User: The target is the MGS-like domain of the carbamoyl phosphate synthase large chain from Streptococcus pneumoniae serotype 4.

Target sequence: LHLPTFGNVVFTIADDAKEEALNLARRFQNIGYGILATEGTAAFFASHGLQAQPVGKIGDDDKDIPSFVRKGRIQAIINTVGTKRTADEDGEQIRRSAIEHGVPLFTALDTANAMLKVLESRSFVTEAI

Starting nanobody, numbered sequentially along the chain: EVQLVESGGGVVQPGGSLRLSCAASGFDIDDYDMYWYRQAAGIERELIASIRVFGRTKYVDSVKGRFTISRDNSENTMYLQMNSLRAEDTGLYYCASAQPRSLFRPPPKNYWGQGTLVTVSS

In silico complex, binder last:
């Protein structure tokens, strides 16, 4: 007897990509994934009818992205960096945490979309059994 | 090792209430998706309620509005508050746990309790 388990995906998205990311987030949710997002991204999603759990980037004790990654609560991170060309310390710590714990990290929405298409295909087949 | 132990079952009249407990050991329940299943005689187990790692809950229609799933980190225990009980709620109630599913690996091993019996009768 298999339990219907699904993981959680964190979105931290630059303003110029938030509309495209919303489409991805809806599709992840439709196949059963939990959606978390940083404050700005979560607010954008909520204003478009998608409830995502807010999450802190760095420094919120046991309630930030690195802490949730360490605890095994997050199964993928979708992180876009806007037009910044300088250091992004929070983004760098998040990306380092994902690598350390083997959590898939997507920094391009096209790559995340390709992975999601695979998951949508496998989810349909798995649910038929 | 990992163990799930249900308690709180018993005999109750229609319209009554019970609270089931699922005490976990060997893992932190906040890191796992947690479930209540029910099995009536001669029927396969059915999922009736779930609570995900980040607190999202779901219920089957037949219990929605009557049952509430919750958990208490300090007791490492999950609960099922059952109100307005009906005869068809009679059955063996199981708790279960699973780690959230990896994107690229098979689902991890599931853990089950032994069950606690709920009988709703006049």
């Amino acid at each position: 007897l298999h339990l219907p388990t699904f993981g959680n995906v964190v979105f931290t998205i630059a303003d110029d990509a938030k509309e495209e990311a919303l489409n991805l987030a809806r599709r992840f949710q439709n196949i059963g994934y939990g959606i978390l997002a940083t404050e700005g991204t979560a607010a954008f999603f909520a204003s478009h009818g998608l409830q995502a759990q807010p999450v802190g980037k760095i420094g919120d004790d046991d309630k930030d992205i690195p802490s949730f990654v360490r605890k095994g609560r997050i199964q993928a991170i979708i992180n876009t960096v806007g037009t910044k060309r300088t250091a992004d310390e929070d983004g760098e710590q998040i990306r380092r945490s994902a690598i350390e714990h083997g959590v898939p990290l997507f920094t391009a929405l096209d790559t995340a979309n390709a992975m999601l298409k695979v998951l949508e295909s496998r989810s349909f087949v798995t649910e038929a059994i | 090792e990992v163990q799930l132990v249900e308690s709180g079952g018993g005999v109750v009249q229609p319209g009554g209430s019970l609270r089931l407990s699922c005490a976990a050991s060997g893992f932190d329940i906040d890191d796992y998706d947690m479930y209540w299943y029910r099995q009536a005689a001669g029927i396969e187990r059915e999922l009736i309620a779930s609570i995900r790692v980040f607190g999202r809950t779901k219920y089957v229609d037949s219990v929605k509005g009557r049952f509430t799933i919750s958990r208490d980190n300090s007791e490492n225990t999950m609960y099922l508050q059952m109100n307005s009980l009906r005869a068809e709620d009679t059955g063996l109630y199981y708790c279960a746990s699973a780690q959230p599913r990896s994107l690229f690996r098979p689902p991890p091993k599931n853990y089950w309790g032994q069950g606690t019996l709920v009988t709703v009768s006049s």

Reply: All structures and binding outcomes here come from computation, not from measurement.

User: What does Q99K do in the binder's CDR3?

Reply: Q99K ranks better than the start and becomes the incumbent. Glutamine only grazes target T5, whereas the lysine's backbone hydrogen-bonds to it, and binder P108 also settles against T5. This suggests a better-seated loop, even though binder R101 now sits near the like charge of target R122.

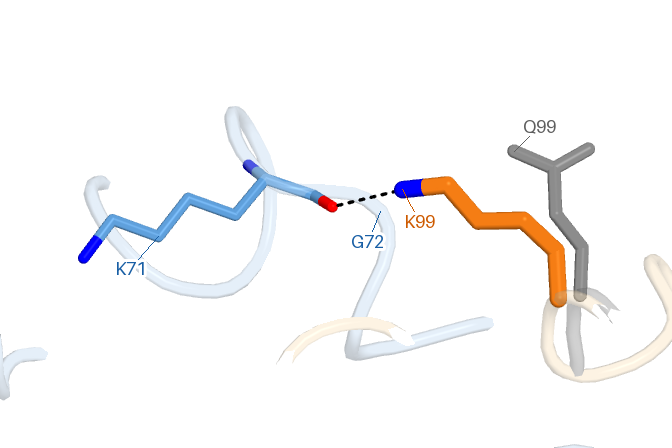
Q99K near target K71 and G72, with the old side chain gray, the new one orange and target residues blue. Each close-up shows one of several predicted models, with close polar atoms joined by dashes; some don't hold up in repeat predictions, and the text doesn't count them.

User: What about two tyrosines in CDR1, D30Y/D31Y?

Reply: Predicted affinity is lower, so both aspartates stay. The rings gain packing and hydrogen bonds around target G59, K63, S67, F68 and K71. However, binder D31's salt bridge to target R73 disappears, as do hydrogen bonds from binder D33 and R52 to target T5 and P4. The added contacts apparently fail to repay those losses.

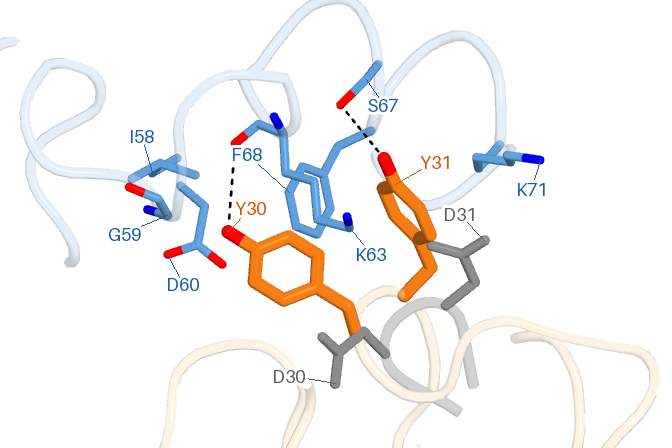
D30Y/D31Y with target G59, K63, S67, F68 and K71.

User: How does F54V/K99D fare?

Reply: It ranks far worse, with no reliable placement on the target. In the incumbent, F54 of CDR2 lies against target N8, L36, F68 and R73. Valine may underfill that site, while aspartate reverses the charge at binder position 99. This trial cannot separate the two effects.

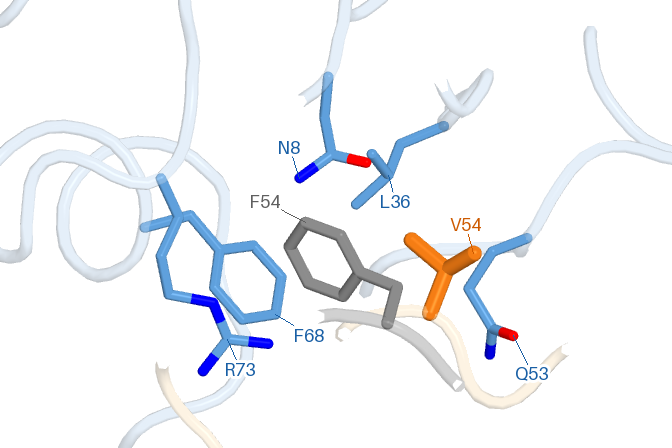
F54V among target N8, L36, Q53, F68 and R73.

User: And R56I in CDR2?

Reply: Computed binding is about the same, and the incumbent stands. Isoleucine cannot make the arginine's hydrogen bond to the backbone of target G32. Binder R52 switches its own bond from target P4 to G32 and packs against F6, which may compensate.

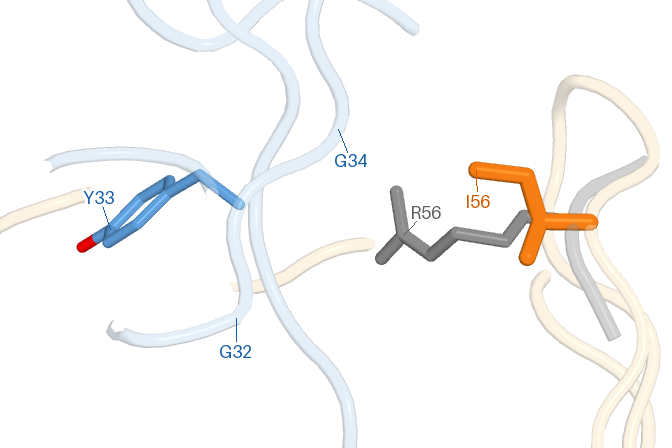
R56I beside target G32, Y33 and G34.

User: What happens with N110I in CDR3?

Reply: The ranking hardly moves, and the edit is not kept. Either side chain rests on target L3, so a more hydrophobic one brings no evident gain. Binder Y35 and R52 lose their hydrogen bonds to the backbone of target P4 at no clear net cost.

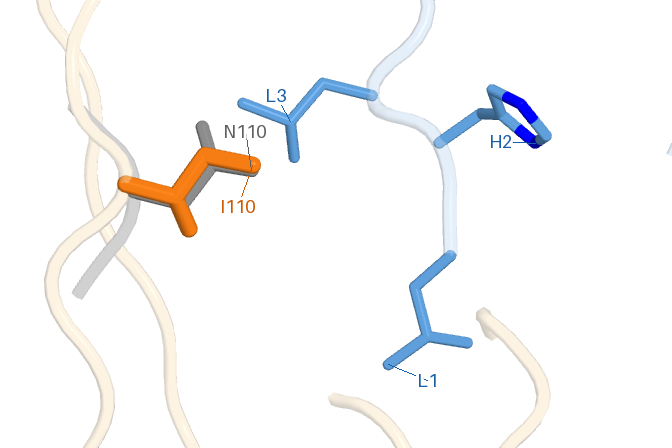
N110I with target L1, H2 and L3.

User: What about Y35I in CDR1?

Reply: Y35I is expected to hurt badly. The tyrosine covers target L3 and P4 and hydrogen-bonds to the P4 backbone, while isoleucine scarcely reaches L3. Binder D33 and K99 also lose their bonds to target T5. Since the N110I variant tolerates losing Y35's hydrogen bond, the ring's packing is probably the greater loss.

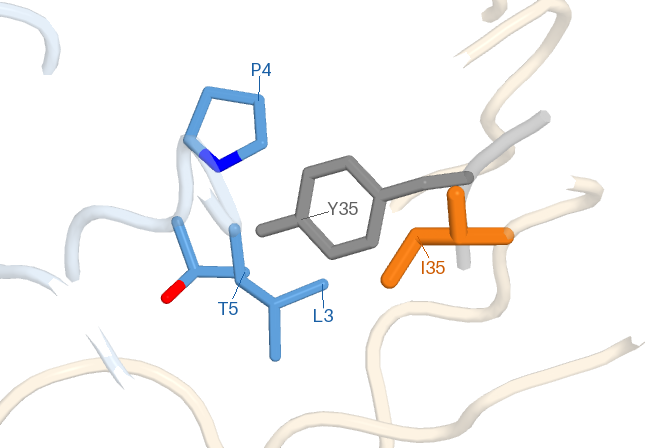
Y35I with target L3, P4 and T5.

User: How does K99P compare?

Reply: It is far less likely to bind, by the model, and yields no dependable complex. The incumbent's K99 bonds to target T5 through its backbone. Proline lacks an amide hydrogen and restricts backbone angles, so it may disturb this part of CDR3.

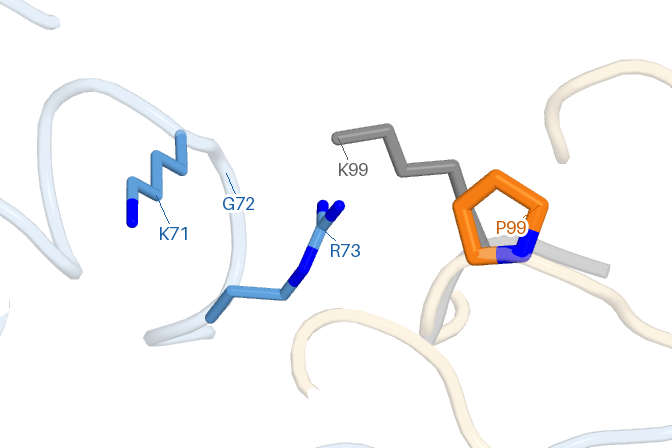
K99P near target K71, G72 and R73.

User: And next door, P100L?

Reply: Computed binding drops steeply. Binder P100 sits against target Q75, and with leucine the binding geometry is uncertain. The compact, rigid proline may hold CDR3 in a shape that a larger, more flexible residue does not.

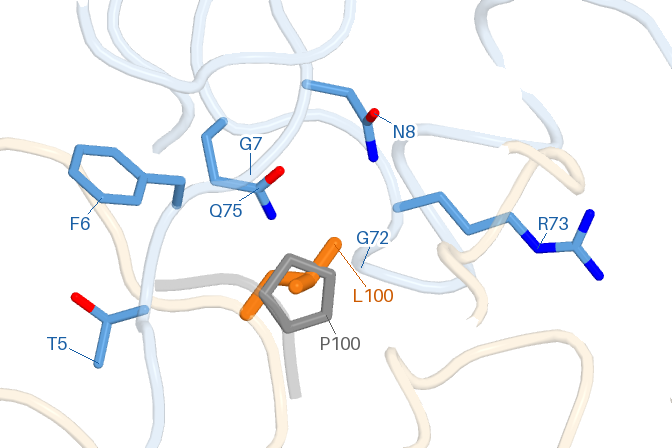
P100L with target residues including T5, F6, R73 and Q75.

User: What does D28E/D30L do in CDR1?

Reply: Predicted affinity is essentially unchanged, so neither edit is carried forward. Both aspartates only brush target R73. Afterward, binder E28 has no stable contact and L30 packs against R73, which suggests that these positions are peripheral.

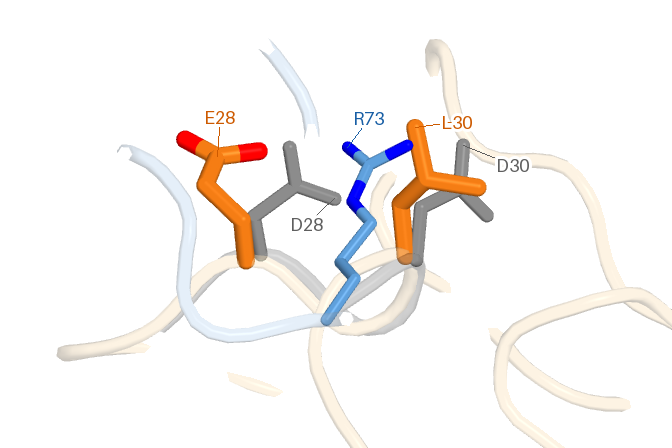
D28E/D30L beside target R73.

User: What about D31E/A96V, in CDR1 and CDR3?

Reply: The pair ranks far worse. Glutamate keeps the charge but lies against target K71 instead of forming the salt bridge with R73. Valine loses the alanine's contact with target L3, and hydrogen bonds from binder D33 and R52 to target T5 and P4 go too. Both sites may be sensitive to size, though either edit could be responsible.

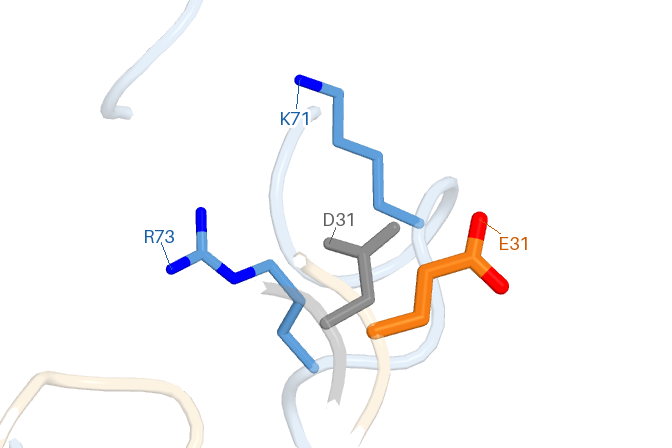
D31E with target K71 and R73.

User: How does R56G fare?

Reply: It ranks about level with the incumbent, which stays. The bond to the backbone of target G32 is lost again, so binder R56 appears dispensable. Binder K99's backbone bond to target T5 also goes, a caution against crediting that bond alone for the effect of Q99K.

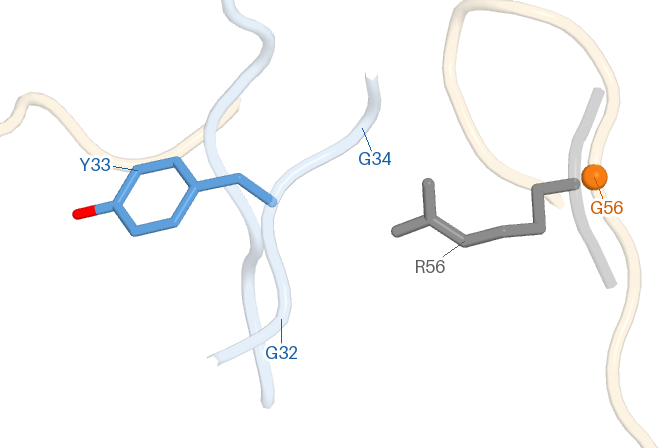
R56G beside target G32, Y33 and G34.

User: What happens with I29V/K99R?

Reply: Predicted affinity is higher, and this becomes the incumbent. Binder R99 keeps the backbone bond to target T5 and adds a hydrogen bond to the backbone of target K71, a role suited to arginine's long reach and multiple donors. Position 29 in CDR1 has no lasting target contact before or after. Arginine is thus the likelier contributor, but no variant isolates it.

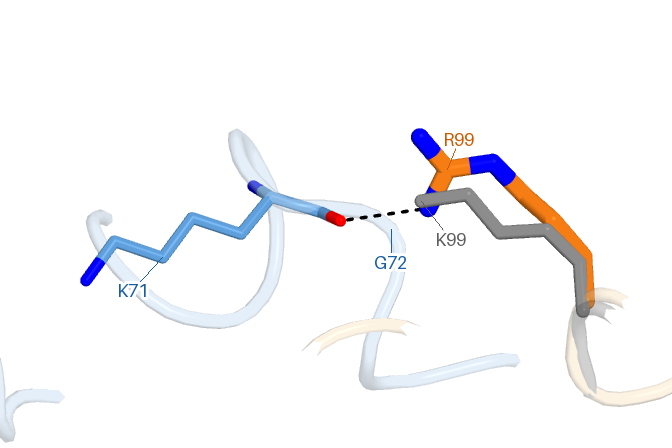
K99R near target K71 and G72.

User: And F54Y?

Reply: Computed binding goes far down, and no trustworthy pose emerges. The edit adds just a hydroxyl to the ring lodged among target N8, L36, F68 and R73. That site may lack the room or a hydrogen-bond partner for it.

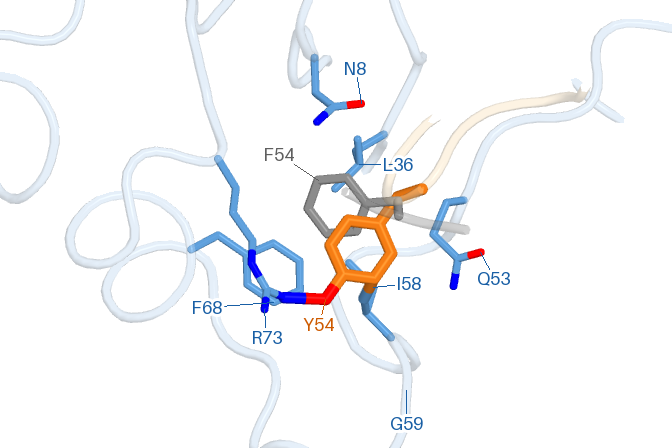
F54Y among target residues including N8, L36, Q53, F68 and R73.

User: What does R105G do in CDR3?

Reply: R105G is expected to help and joins the incumbent. Neither residue holds a contact with the target, and the only gain is binder L103 packing against target Q75, so the contacts explain little. Glycine might let the loop turn more easily, or removing a positive charge might be favorable.

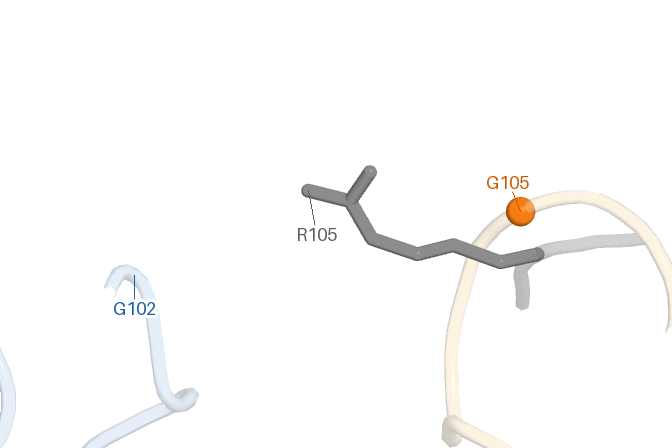
R105G near target G102.

User: What about S97K/S102Q in the same loop?

Reply: This variant is much less likely to bind, by the model, and cannot be placed with confidence. Binder S97 and S102 only skim target L3 and Q75, respectively. Longer side chains might crowd the loop, but the contacts do not show which edit matters or why.

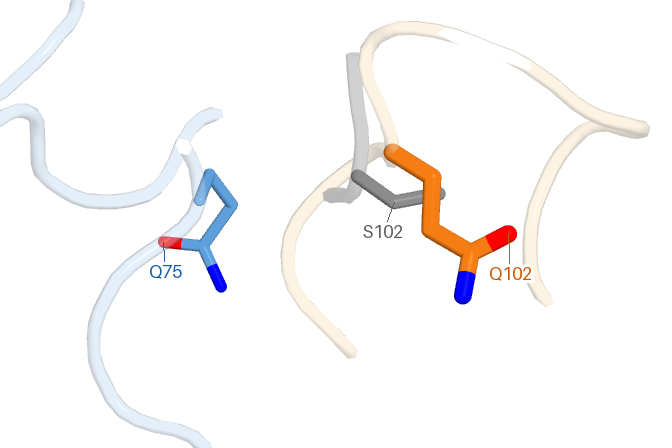
S102Q beside target Q75.

User: How does R99P compare?

Reply: It ranks worse. Proline loses the hydrogen bonds to target T5 and K71, keeping only a glancing contact with T5. Binder L47 and K58 now meet target I129, apparently without making up the difference. As with K99P, a constrained backbone seems ill-suited here.

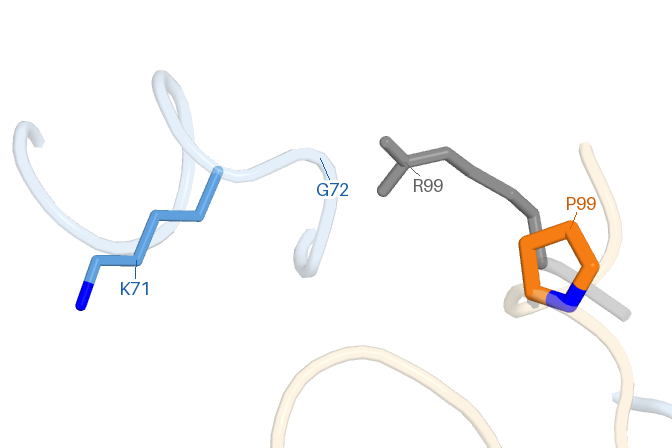
R99P near target K71 and G72.

User: And R99M/R101L?

Reply: Predicted affinity is far lower. Methionine makes neither of binder R99's hydrogen bonds, and binder position 101 leaves target T5 and F6 for Q75, which binder P100 no longer contacts. CDR3 seems to shift out of place, though the blame cannot be divided between the edits.

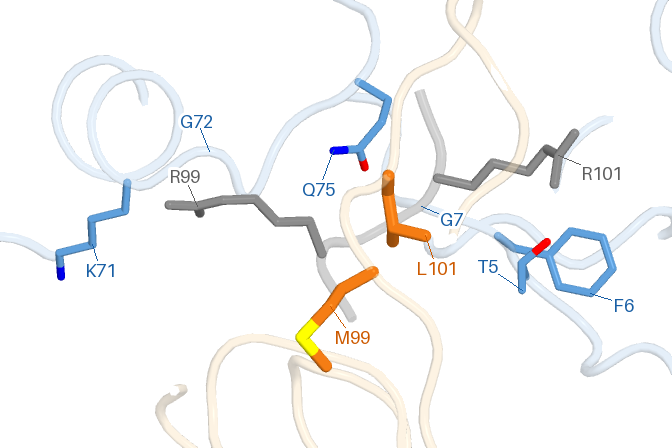
R99M/R101L with target T5, F6, G7, K71, G72 and Q75.

User: What does S102D do?

Reply: Computed binding holds roughly steady, and the serine stays. Either residue sits at the fringe of target Q75. Binder R99 loses its bond to the backbone of target K71, so that bond alone may not explain the gain from I29V/K99R.

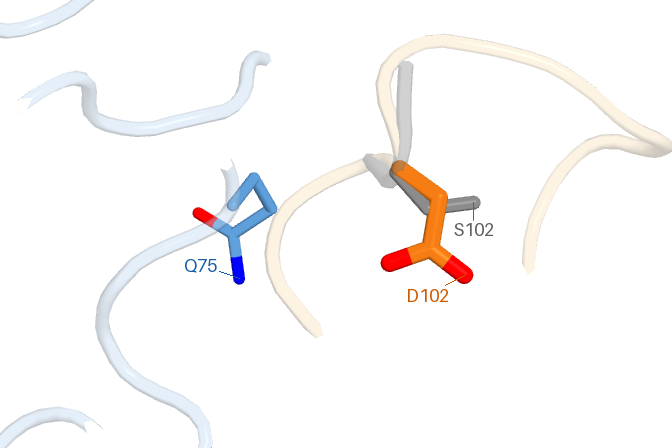
S102D beside target Q75.

User: Which design ranks best overall?

Reply: The incumbent carrying I29V/Q99R/R105G relative to the start, which it far outranks. Its interface is predicted with confidence.

Its sequence: EVQLVESGGGVVQPGGSLRLSCAASGFDVDDYDMYWYRQAAGIERELIASIRVFGRTKYVDSVKGRFTISRDNSENTMYLQMNSLRAEDTGLYYCASARPRSLFGPPPKNYWGQGTLVTVSS

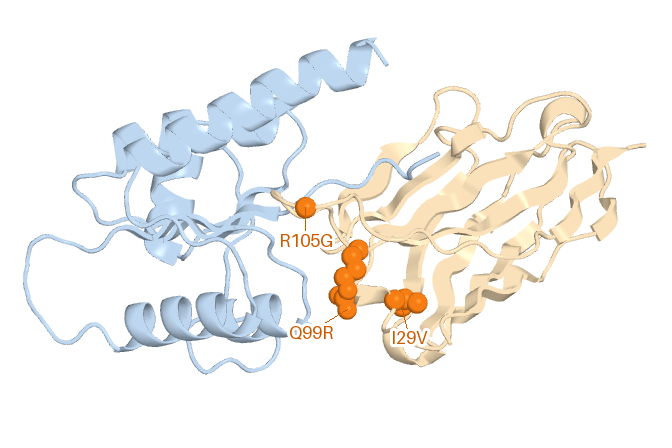
The whole final complex, with the target pale blue, the binder pale orange and side chains that differ from the start as orange spheres.

User: What does this target want from a binder?

Reply: The predictions favor aromatic cover for target L3 and P4, notably from binder Y35, and phenylalanine at binder position 54 against target N8, L36, F68 and R73. They also appear to favor binder D31 paired with target R73 and a small A96 against target L3, although both are edited only in pairs.

In CDR3, they favor a long, basic residue at 99, arginine in the best design, followed by P100 against target Q75 and probably R101 against target T5 and F6, with glycine at 105. Binder L103 and F104 cover a hydrophobic patch around target M115, and framework Y37 and W112 meet target L3, but no trial varies them.

The predictions disfavor isoleucine at binder position 35, tyrosine at 54, proline at 99, leucine at 100, and the paired edit S97K/S102Q. Binder positions 28, 30, 56 and 110 tolerate some change, but adding hydrophobic side chains at 30, 56 or 110 brings no predicted gain.